Substitutions in a minibinder against a Sulfolobales toxin

The target is a toxin from Sulfolobales, possibly a single domain of it: MLAFSPHVERHKNDISAYLKKLNCNVDPFSEEILYFLERIRGIPQIPNQRLGETERWRIILHFQCCAKIRYVIARRGDELILVTAHPDPDAEKCVEIT

The starting minibinder: NLPVVSILTNRTPAEVQEIMETLYAMKLRRLSAARHSGRVSGARARRIARTEAEIRRRFRAVVDSDSSAKKLAFLVFLLEIAEQ

Here is the predicted structure of the unmutated complex.
Amino acid sequence: MLAFSPHVERHKNDISAYLKKLNCNVDPFSEEILYFLERIRGIPQIPNQRLGETERWRIILHFQCCAKIRYVIARRGDELILVTAHPDPDAEKCVEIT
Amino acid sequence: NLPVVSILTNRTPAEVQEIMETLYAMKLRRLSAARHSGRVSGARARRIARTEAEIRRRFRAVVDSDSSAKKLAFLVFLLEIAEQ
């Protein structure tokens, strides 16, 4: 199960306002999205070793409603953490599978 | 314009297939439960049934594809559908 960082709470209002502006009816923290974030690895980032992170990556979801949301996930021990989530309207489209 | 997801993933095609099939089953189970709830209106039940049919149609179009990009695009479609 994905644990939430306090930083996610800070951005929930920003995400809600962004989605409302786009008339987008997505639940950015639905059970399905959280399951997906736990299983799909995204673009690697340098883990914060001082916090005990062994892995860190980002995923940007581009919805058909035109919303783009950036999620950052890190692993600490046996725990996965949603480090932050926020709107990312300037993200470039890409899909790479390795 | 294929990409609906900005992902660089280290998952194999078999792992992507498993994730896709799991989320497909999960979404359909939740929608079916909602459609059969004891207090759902006929109009709402018909709307849910149409959503289920669209999900099945799109899944059939990608399930046997060799394209992980198309499968991930289908996954984002599933993730975008709001629960009722």

All structures and effects on binding here are presumably sensible estimates from a structure prediction model; none has been measured.

Problem: What does p.Leu8Phe do in the binder's first strand?

Solution: Computed binding stays about level, so the starting design remains the template, the best design so far. Leu8 only grazes target Arg41, while the larger phenylalanine lies against target Gly42 and Ile43. The added contact brings no clear advantage.

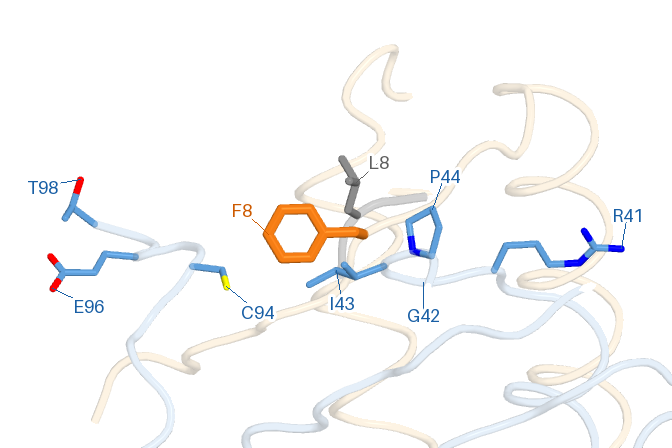
The p.Leu8Phe site, with the old side chain gray, the new one orange, and target residues including Arg41, Gly42 and Ile43 blue. Throughout, dashed lines are the polar contacts of just the one model drawn; the text goes by what most predictions agree on, which may be fewer bonds.

Problem: How does p.Val5Gln, earlier in that strand, fare?

Solution: It ranks worse. Val5 has no consistent partner on the target, and the glutamine variant cannot be placed reliably, so contacts do not explain the drop. Glutamine may support the strand less well than valine.

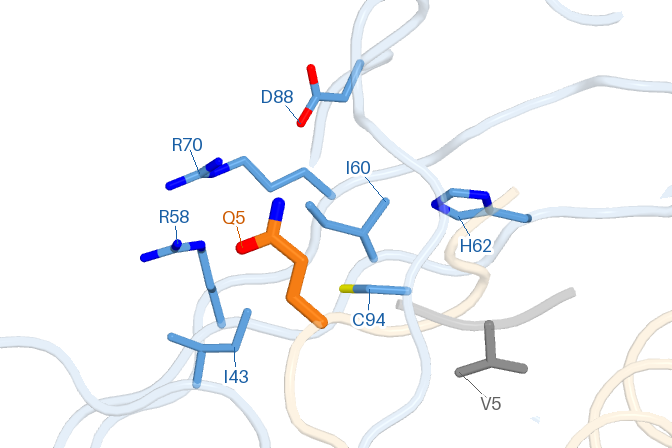
The p.Val5Gln variant laid onto the template's pose, with target Arg58, Ile60 and His62.

Problem: What happens with p.Leu23Ala in the binder's first helix?

Solution: Computed binding goes down sharply. Leu23 nestles against target Glu32, Tyr35 and Phe36, and with alanine the model finds no convincing arrangement of the complex. A lone methyl group is probably too small to cover this largely aromatic patch of the target's helix.

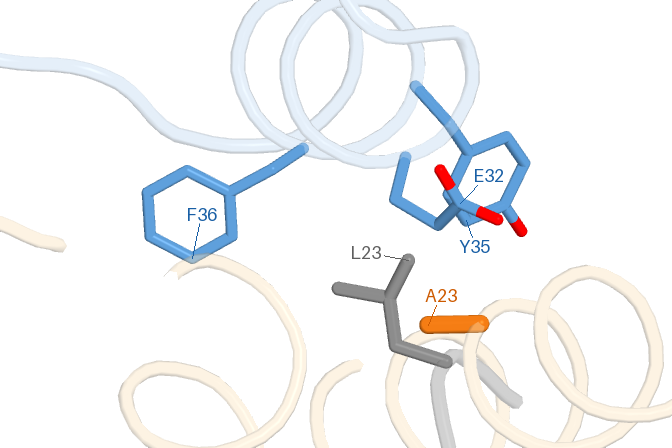
The p.Leu23Ala substitution beside target Glu32, Tyr35 and Phe36.

Problem: What about p.Glu80Leu in the binder's third helix?

Solution: It is predicted to diminish binding. Glu80 rests against target Val26, Phe63 and Gln64 and hydrogen bonds to the backbone of Gln64 and Cys65. The variant's placement is uncertain, but a leucine side chain cannot accept those bonds, which may account for the loss.

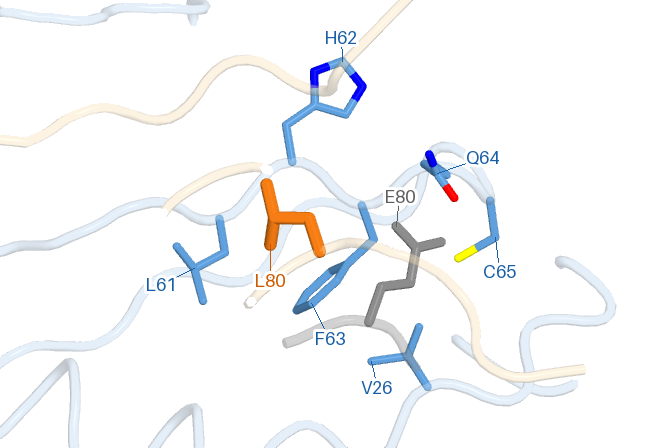
The p.Glu80Leu substitution with target Val26, Phe63, Gln64 and Cys65.

Problem: Does an aromatic ring, introduced by p.Val5Tyr, change anything?

Solution: The variant ranks about the same and is not kept. Unlike valine, tyrosine reaches target His62 and Ile97, and it hydrogen bonds to the His62 backbone. Why these new contacts yield no gain is unclear.

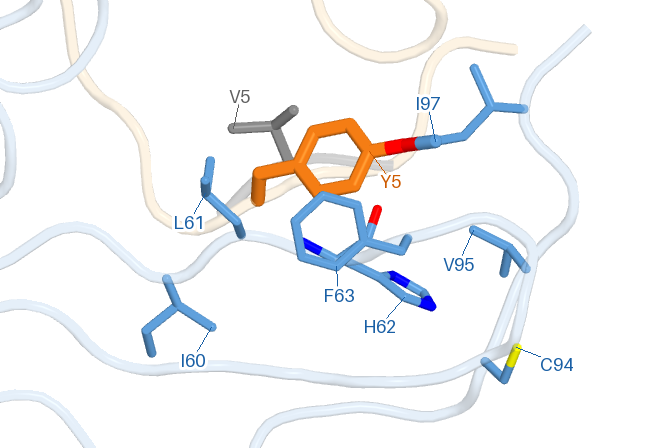
A view of p.Val5Tyr with target His62 and Ile97.

Problem: What comes of putting a negative charge on the strand with p.Leu8Glu?

Solution: Computed binding goes up, and this variant becomes the template. Where leucine brushes target Arg41, glutamate settles against target Ile43. Phenylalanine reaches Ile43 too, without benefit, so that contact alone is an unlikely explanation. The charge may suit the basic residues in this region of the target, although Glu8 forms no salt bridge in this model.

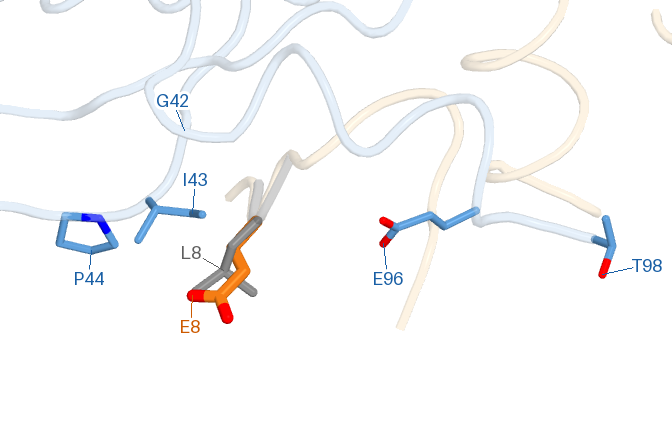
The p.Leu8Glu substitution near target Gly42, Ile43 and Pro44.

Problem: How does the first helix respond to p.Lys27Asn?

Solution: The design ranks far worse. Lys27 lies along target Glu32 and forms a salt bridge with it, whereas the variant has no dependable docking position. Asparagine is shorter and neutral, so it presumably gives up both the reach and the attraction.

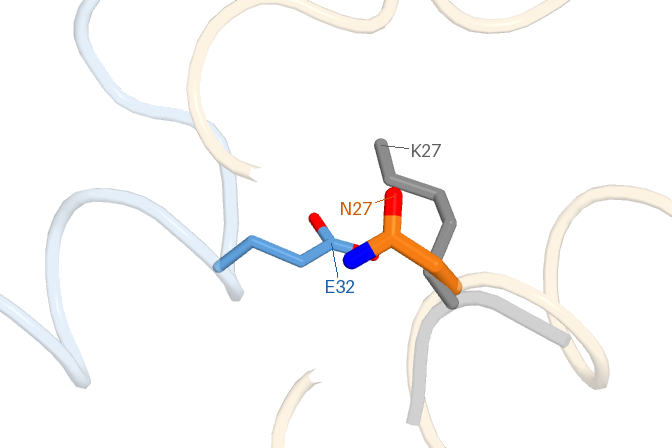
A view of p.Lys27Asn with target Glu32.

Problem: What is the effect of p.Leu79Glu in the third helix?

Solution: It is predicted to diminish binding greatly. Leu79 sits among target Glu32, Ile33 and Phe36, and the glutamate version yields no trustworthy complex. A likely reason is the cost of burying a charge against hydrophobic side chains, compounded by repulsion from Glu32.

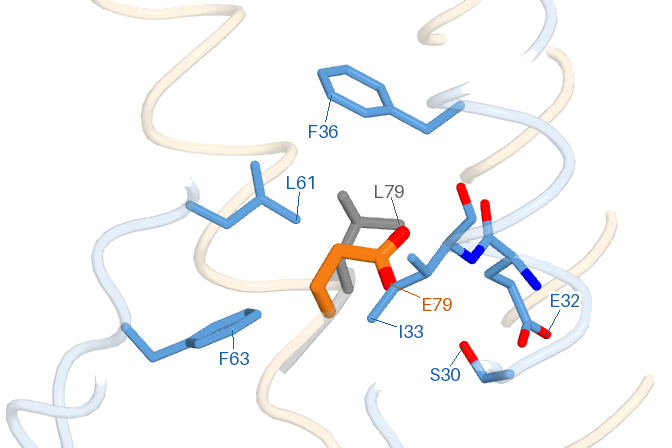
The p.Leu79Glu variant laid onto the template's pose, with target Glu32, Ile33 and Phe36.

Problem: What do p.Ile19Tyr and p.Glu80Asp do together?

Solution: Computed binding goes down steeply. In the template, Ile19 of the first helix touches target Arg39 and Ile40, while Glu80 bonds to the target backbone at Gln64 and Cys65. The model cannot place the variant with confidence. Tyrosine may crowd its site, or aspartate may fall short of that backbone; this trial cannot separate the two.

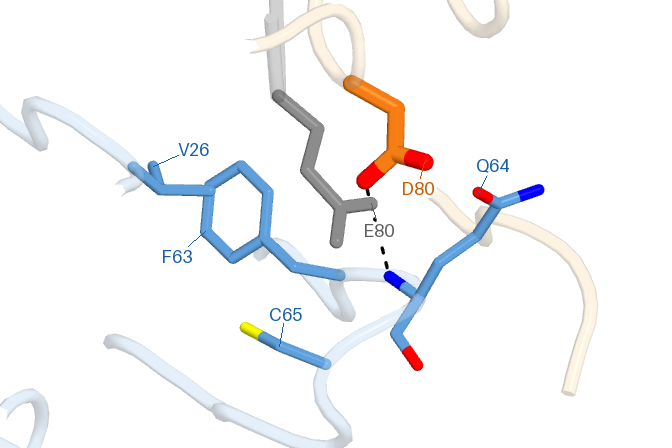
The p.Glu80Asp substitution with target Val26, Phe63, Gln64 and Cys65.

Problem: How does p.Arg11Ala, in the loop after the binder's first strand, compare?

Solution: It ranks better and joins Glu8 in the template. Arg11 hydrogen bonds to the backbone of target Arg39 and leans on Ile40 and Arg41, bringing like charges together. Ala11 keeps the Ile40 contact and makes a backbone-to-backbone hydrogen bond with Arg41. Elsewhere, binder Ser6 pairs with the backbone of target His62, binder Glu8 forms a salt bridge with target Arg58, and binder Val5 meets target Gln64, though binder Leu75 leaves target Phe36. Removing the repulsion plausibly lets the loop and strand seat more closely.

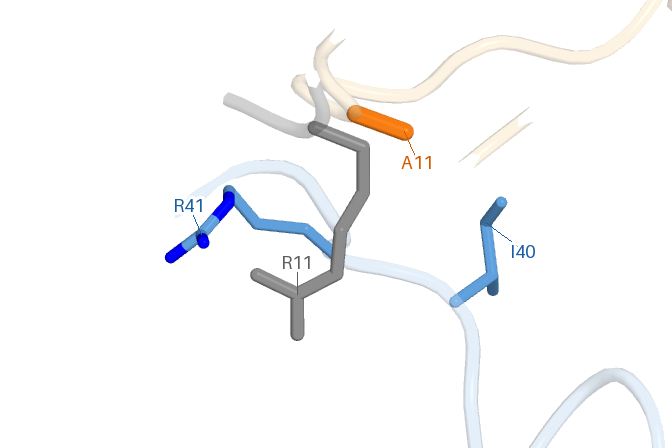
The p.Arg11Ala site with target Ile40 and Arg41, the old binder laid onto the new pose.

Problem: Does trimming a methyl group with p.Ile19Val matter?

Solution: Computed binding hardly moves, and the template keeps isoleucine. Both side chains touch target Arg39 and Ile40, but valine trades Phe36 for Tyr35. Binder Leu75 regains target Phe36, while losses include the salt bridge from binder Glu15 to target Arg41. These shifts may roughly cancel.

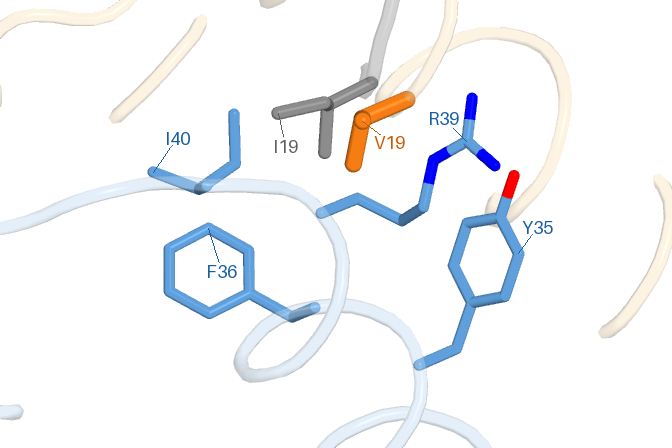
The p.Ile19Val substitution among target Tyr35, Phe36, Arg39 and Ile40.

Problem: What follows from p.Ser6Gln in the strand?

Solution: The ranking is essentially unchanged, so serine stays. Either residue hydrogen bonds to target His62 through backbone atoms alone, which probably explains the tolerance. Binder Val5 loses touch with target Gln64 at no apparent cost.

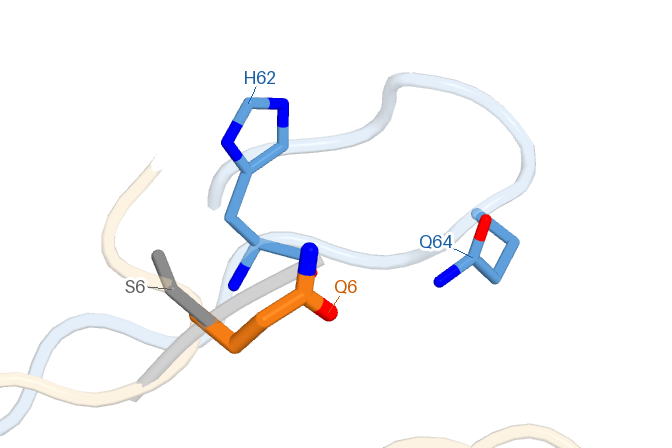
A view of p.Ser6Gln with target His62 and Gln64.

Problem: How do p.Glu18Asp and p.Lys27Ala, both in the first helix, fare as a pair?

Solution: They are predicted to diminish binding. Neither residue at position 18 engages the target consistently, while Ala27 only skims target Glu32 and loses the salt bridge. Binder Glu83 also moves against the like-charged target Asp27. The missing bridge is the natural suspect, given p.Lys27Asn, but its effect is not isolated here.

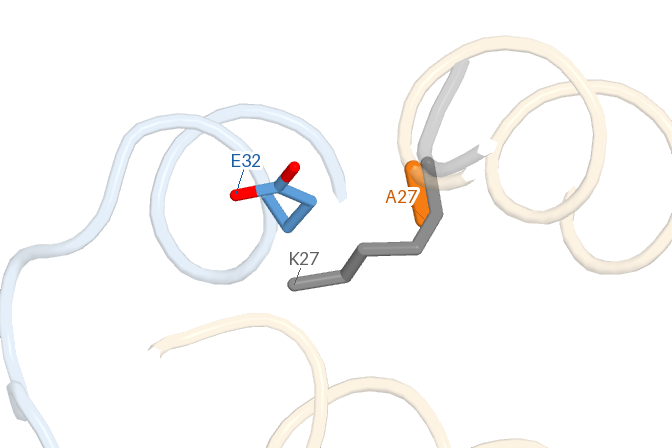
The p.Lys27Ala substitution opposite target Glu32.

Problem: What does p.Asn1Arg do at the binder's amino terminus?

Solution: Computed binding holds steady, and the template is unchanged. Asn1 touches target Val95, whereas arginine finds no lasting partner. This contact at the end of the chain appears dispensable.

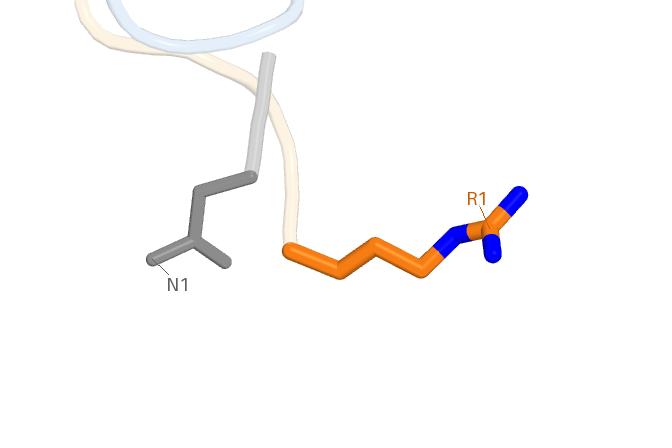
The p.Asn1Arg site, the old binder laid onto the new pose, with no target residue close enough to draw.

Problem: What happens when p.Leu23Pro puts proline in the first helix?

Solution: The variant ranks far worse. Leucine's fit against target Glu32, Tyr35 and Phe36 gives way to a poorly defined complex. Proline lacks the backbone hydrogen donor a helix uses and may distort it. Since helix-friendly alanine also fares badly, losing leucine's bulk could be reason enough.

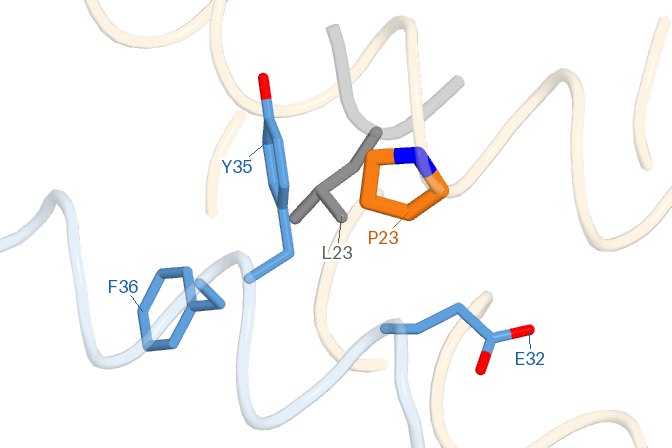
A view of p.Leu23Pro with target Glu32, Tyr35 and Phe36.

Problem: What is the result of combining p.Val5Gly and p.Leu79Phe?

Solution: The pair is predicted to boost binding greatly, and both enter the template. Val5 rests on target Gln64, while Gly5 makes only glancing contact with His62 and Gln64. Phe79 meets the same target residues as Leu79: Glu32, Ile33, Phe36 and Leu61. Binder Glu8 switches its salt bridge from target Arg58 to Lys68, binder Leu75 returns to target Phe36, and binder Glu80 loses its bond to target Cys65. The ring may fill the hydrophobic site more fully, or glycine may let the strand adjust; neither can take sole credit.

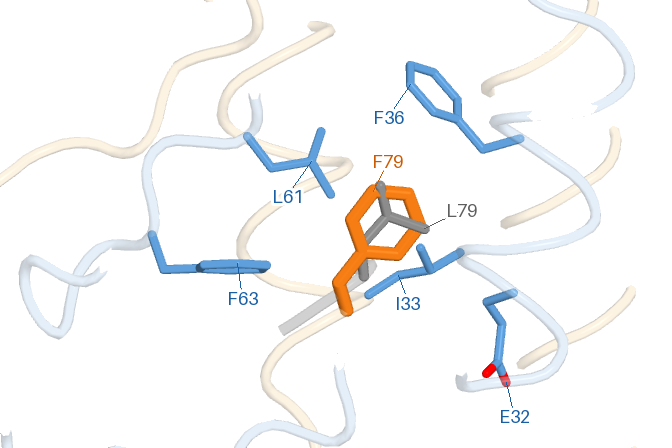
The p.Leu79Phe substitution among target Glu32, Ile33, Phe36 and Leu61.

Problem: How does the strand respond to p.Ile7Trp?

Solution: Computed binding goes down by a wide margin. Tryptophan touches target Phe36 and Leu61, just as isoleucine does. However, binder Glu8 loses its packing with target Ile60 and its bridge to Lys68, and binder Ala11 loses its backbone bond to target Arg41. The bulky ring seems to displace the strand, and new bonds from binder Leu2 and Pro3 to target His62 do not compensate.

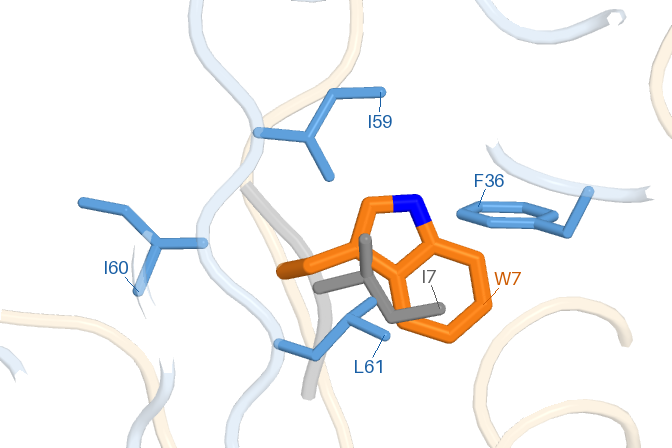
The p.Ile7Trp substitution with target Phe36, Ile59, Ile60 and Leu61.

Problem: Where do p.Arg30Lys and p.Phe79Val together leave the design?

Solution: It ranks worse. In the first helix, Lys30 preserves arginine's salt bridges with target Glu31 and Glu32. Val79 still touches target Glu32 and Ile33 but no longer reaches Phe36 or Leu61, and binder Ile19 also parts from Phe36. Lost hydrophobic packing looks the likelier cause, although neither substitution is tested alone.

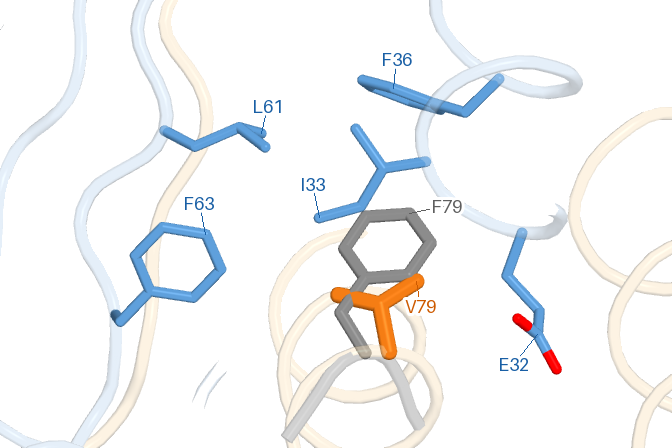
A view of p.Phe79Val with target Glu32, Ile33, Phe36 and Leu61.

The best design overall carries p.Val5Gly, p.Leu8Glu, p.Arg11Ala and p.Leu79Phe, and it ranks far better than the start.

Its sequence: NLPVGSIETNATPAEVQEIMETLYAMKLRRLSAARHSGRVSGARARRIARTEAEIRRRFRAVVDSDSSAKKLAFLVFLFEIAEQ

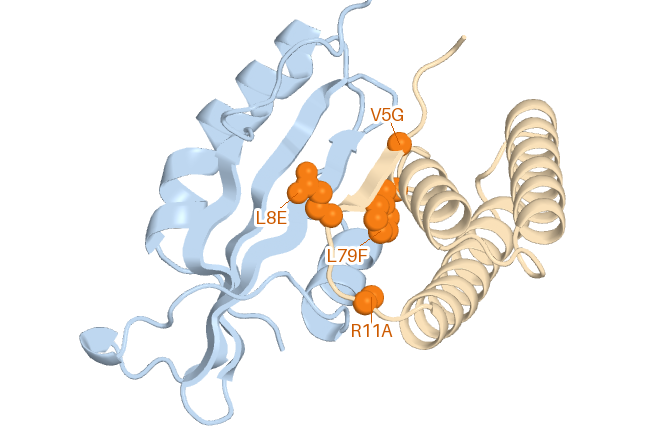
The whole final complex, with the target pale blue, the binder pale orange, and side chains that differ from the start as orange spheres.

What does this target want from a binder? The predictions favor well-sized hydrophobic side chains around target Phe36. Binder Leu23 covers Tyr35 and Phe36, while binder Ile7 and Phe79 span Phe36 and Leu61. Binder position 19, beside target Arg39 and Ile40, accepts isoleucine or valine. Phenylalanine at 79 is favored in combination with glycine at 5.

Around that core, the predictions favor complementary charges and backbone hydrogen bonds. Binder Lys27 and Arg30 face the acidic patch of target Glu31 and Glu32, binder Glu8 pairs with target Lys68, and binder Glu80 reaches the backbone of target Gln64. The binder's strand and loop bond to the target backbone at His62, Ile60 and Arg41, with a small, neutral residue preferred at binder position 11.

The changes to avoid in the binder, by these predictions, are alanine or proline at 23, tryptophan at 7, an acid at 79, loss of the positive charge at 27, leucine at 80, glutamine at 5 and arginine at 11. Extra contacts alone, such as those from aromatic rings at 5 or 8, are not expected to strengthen binding.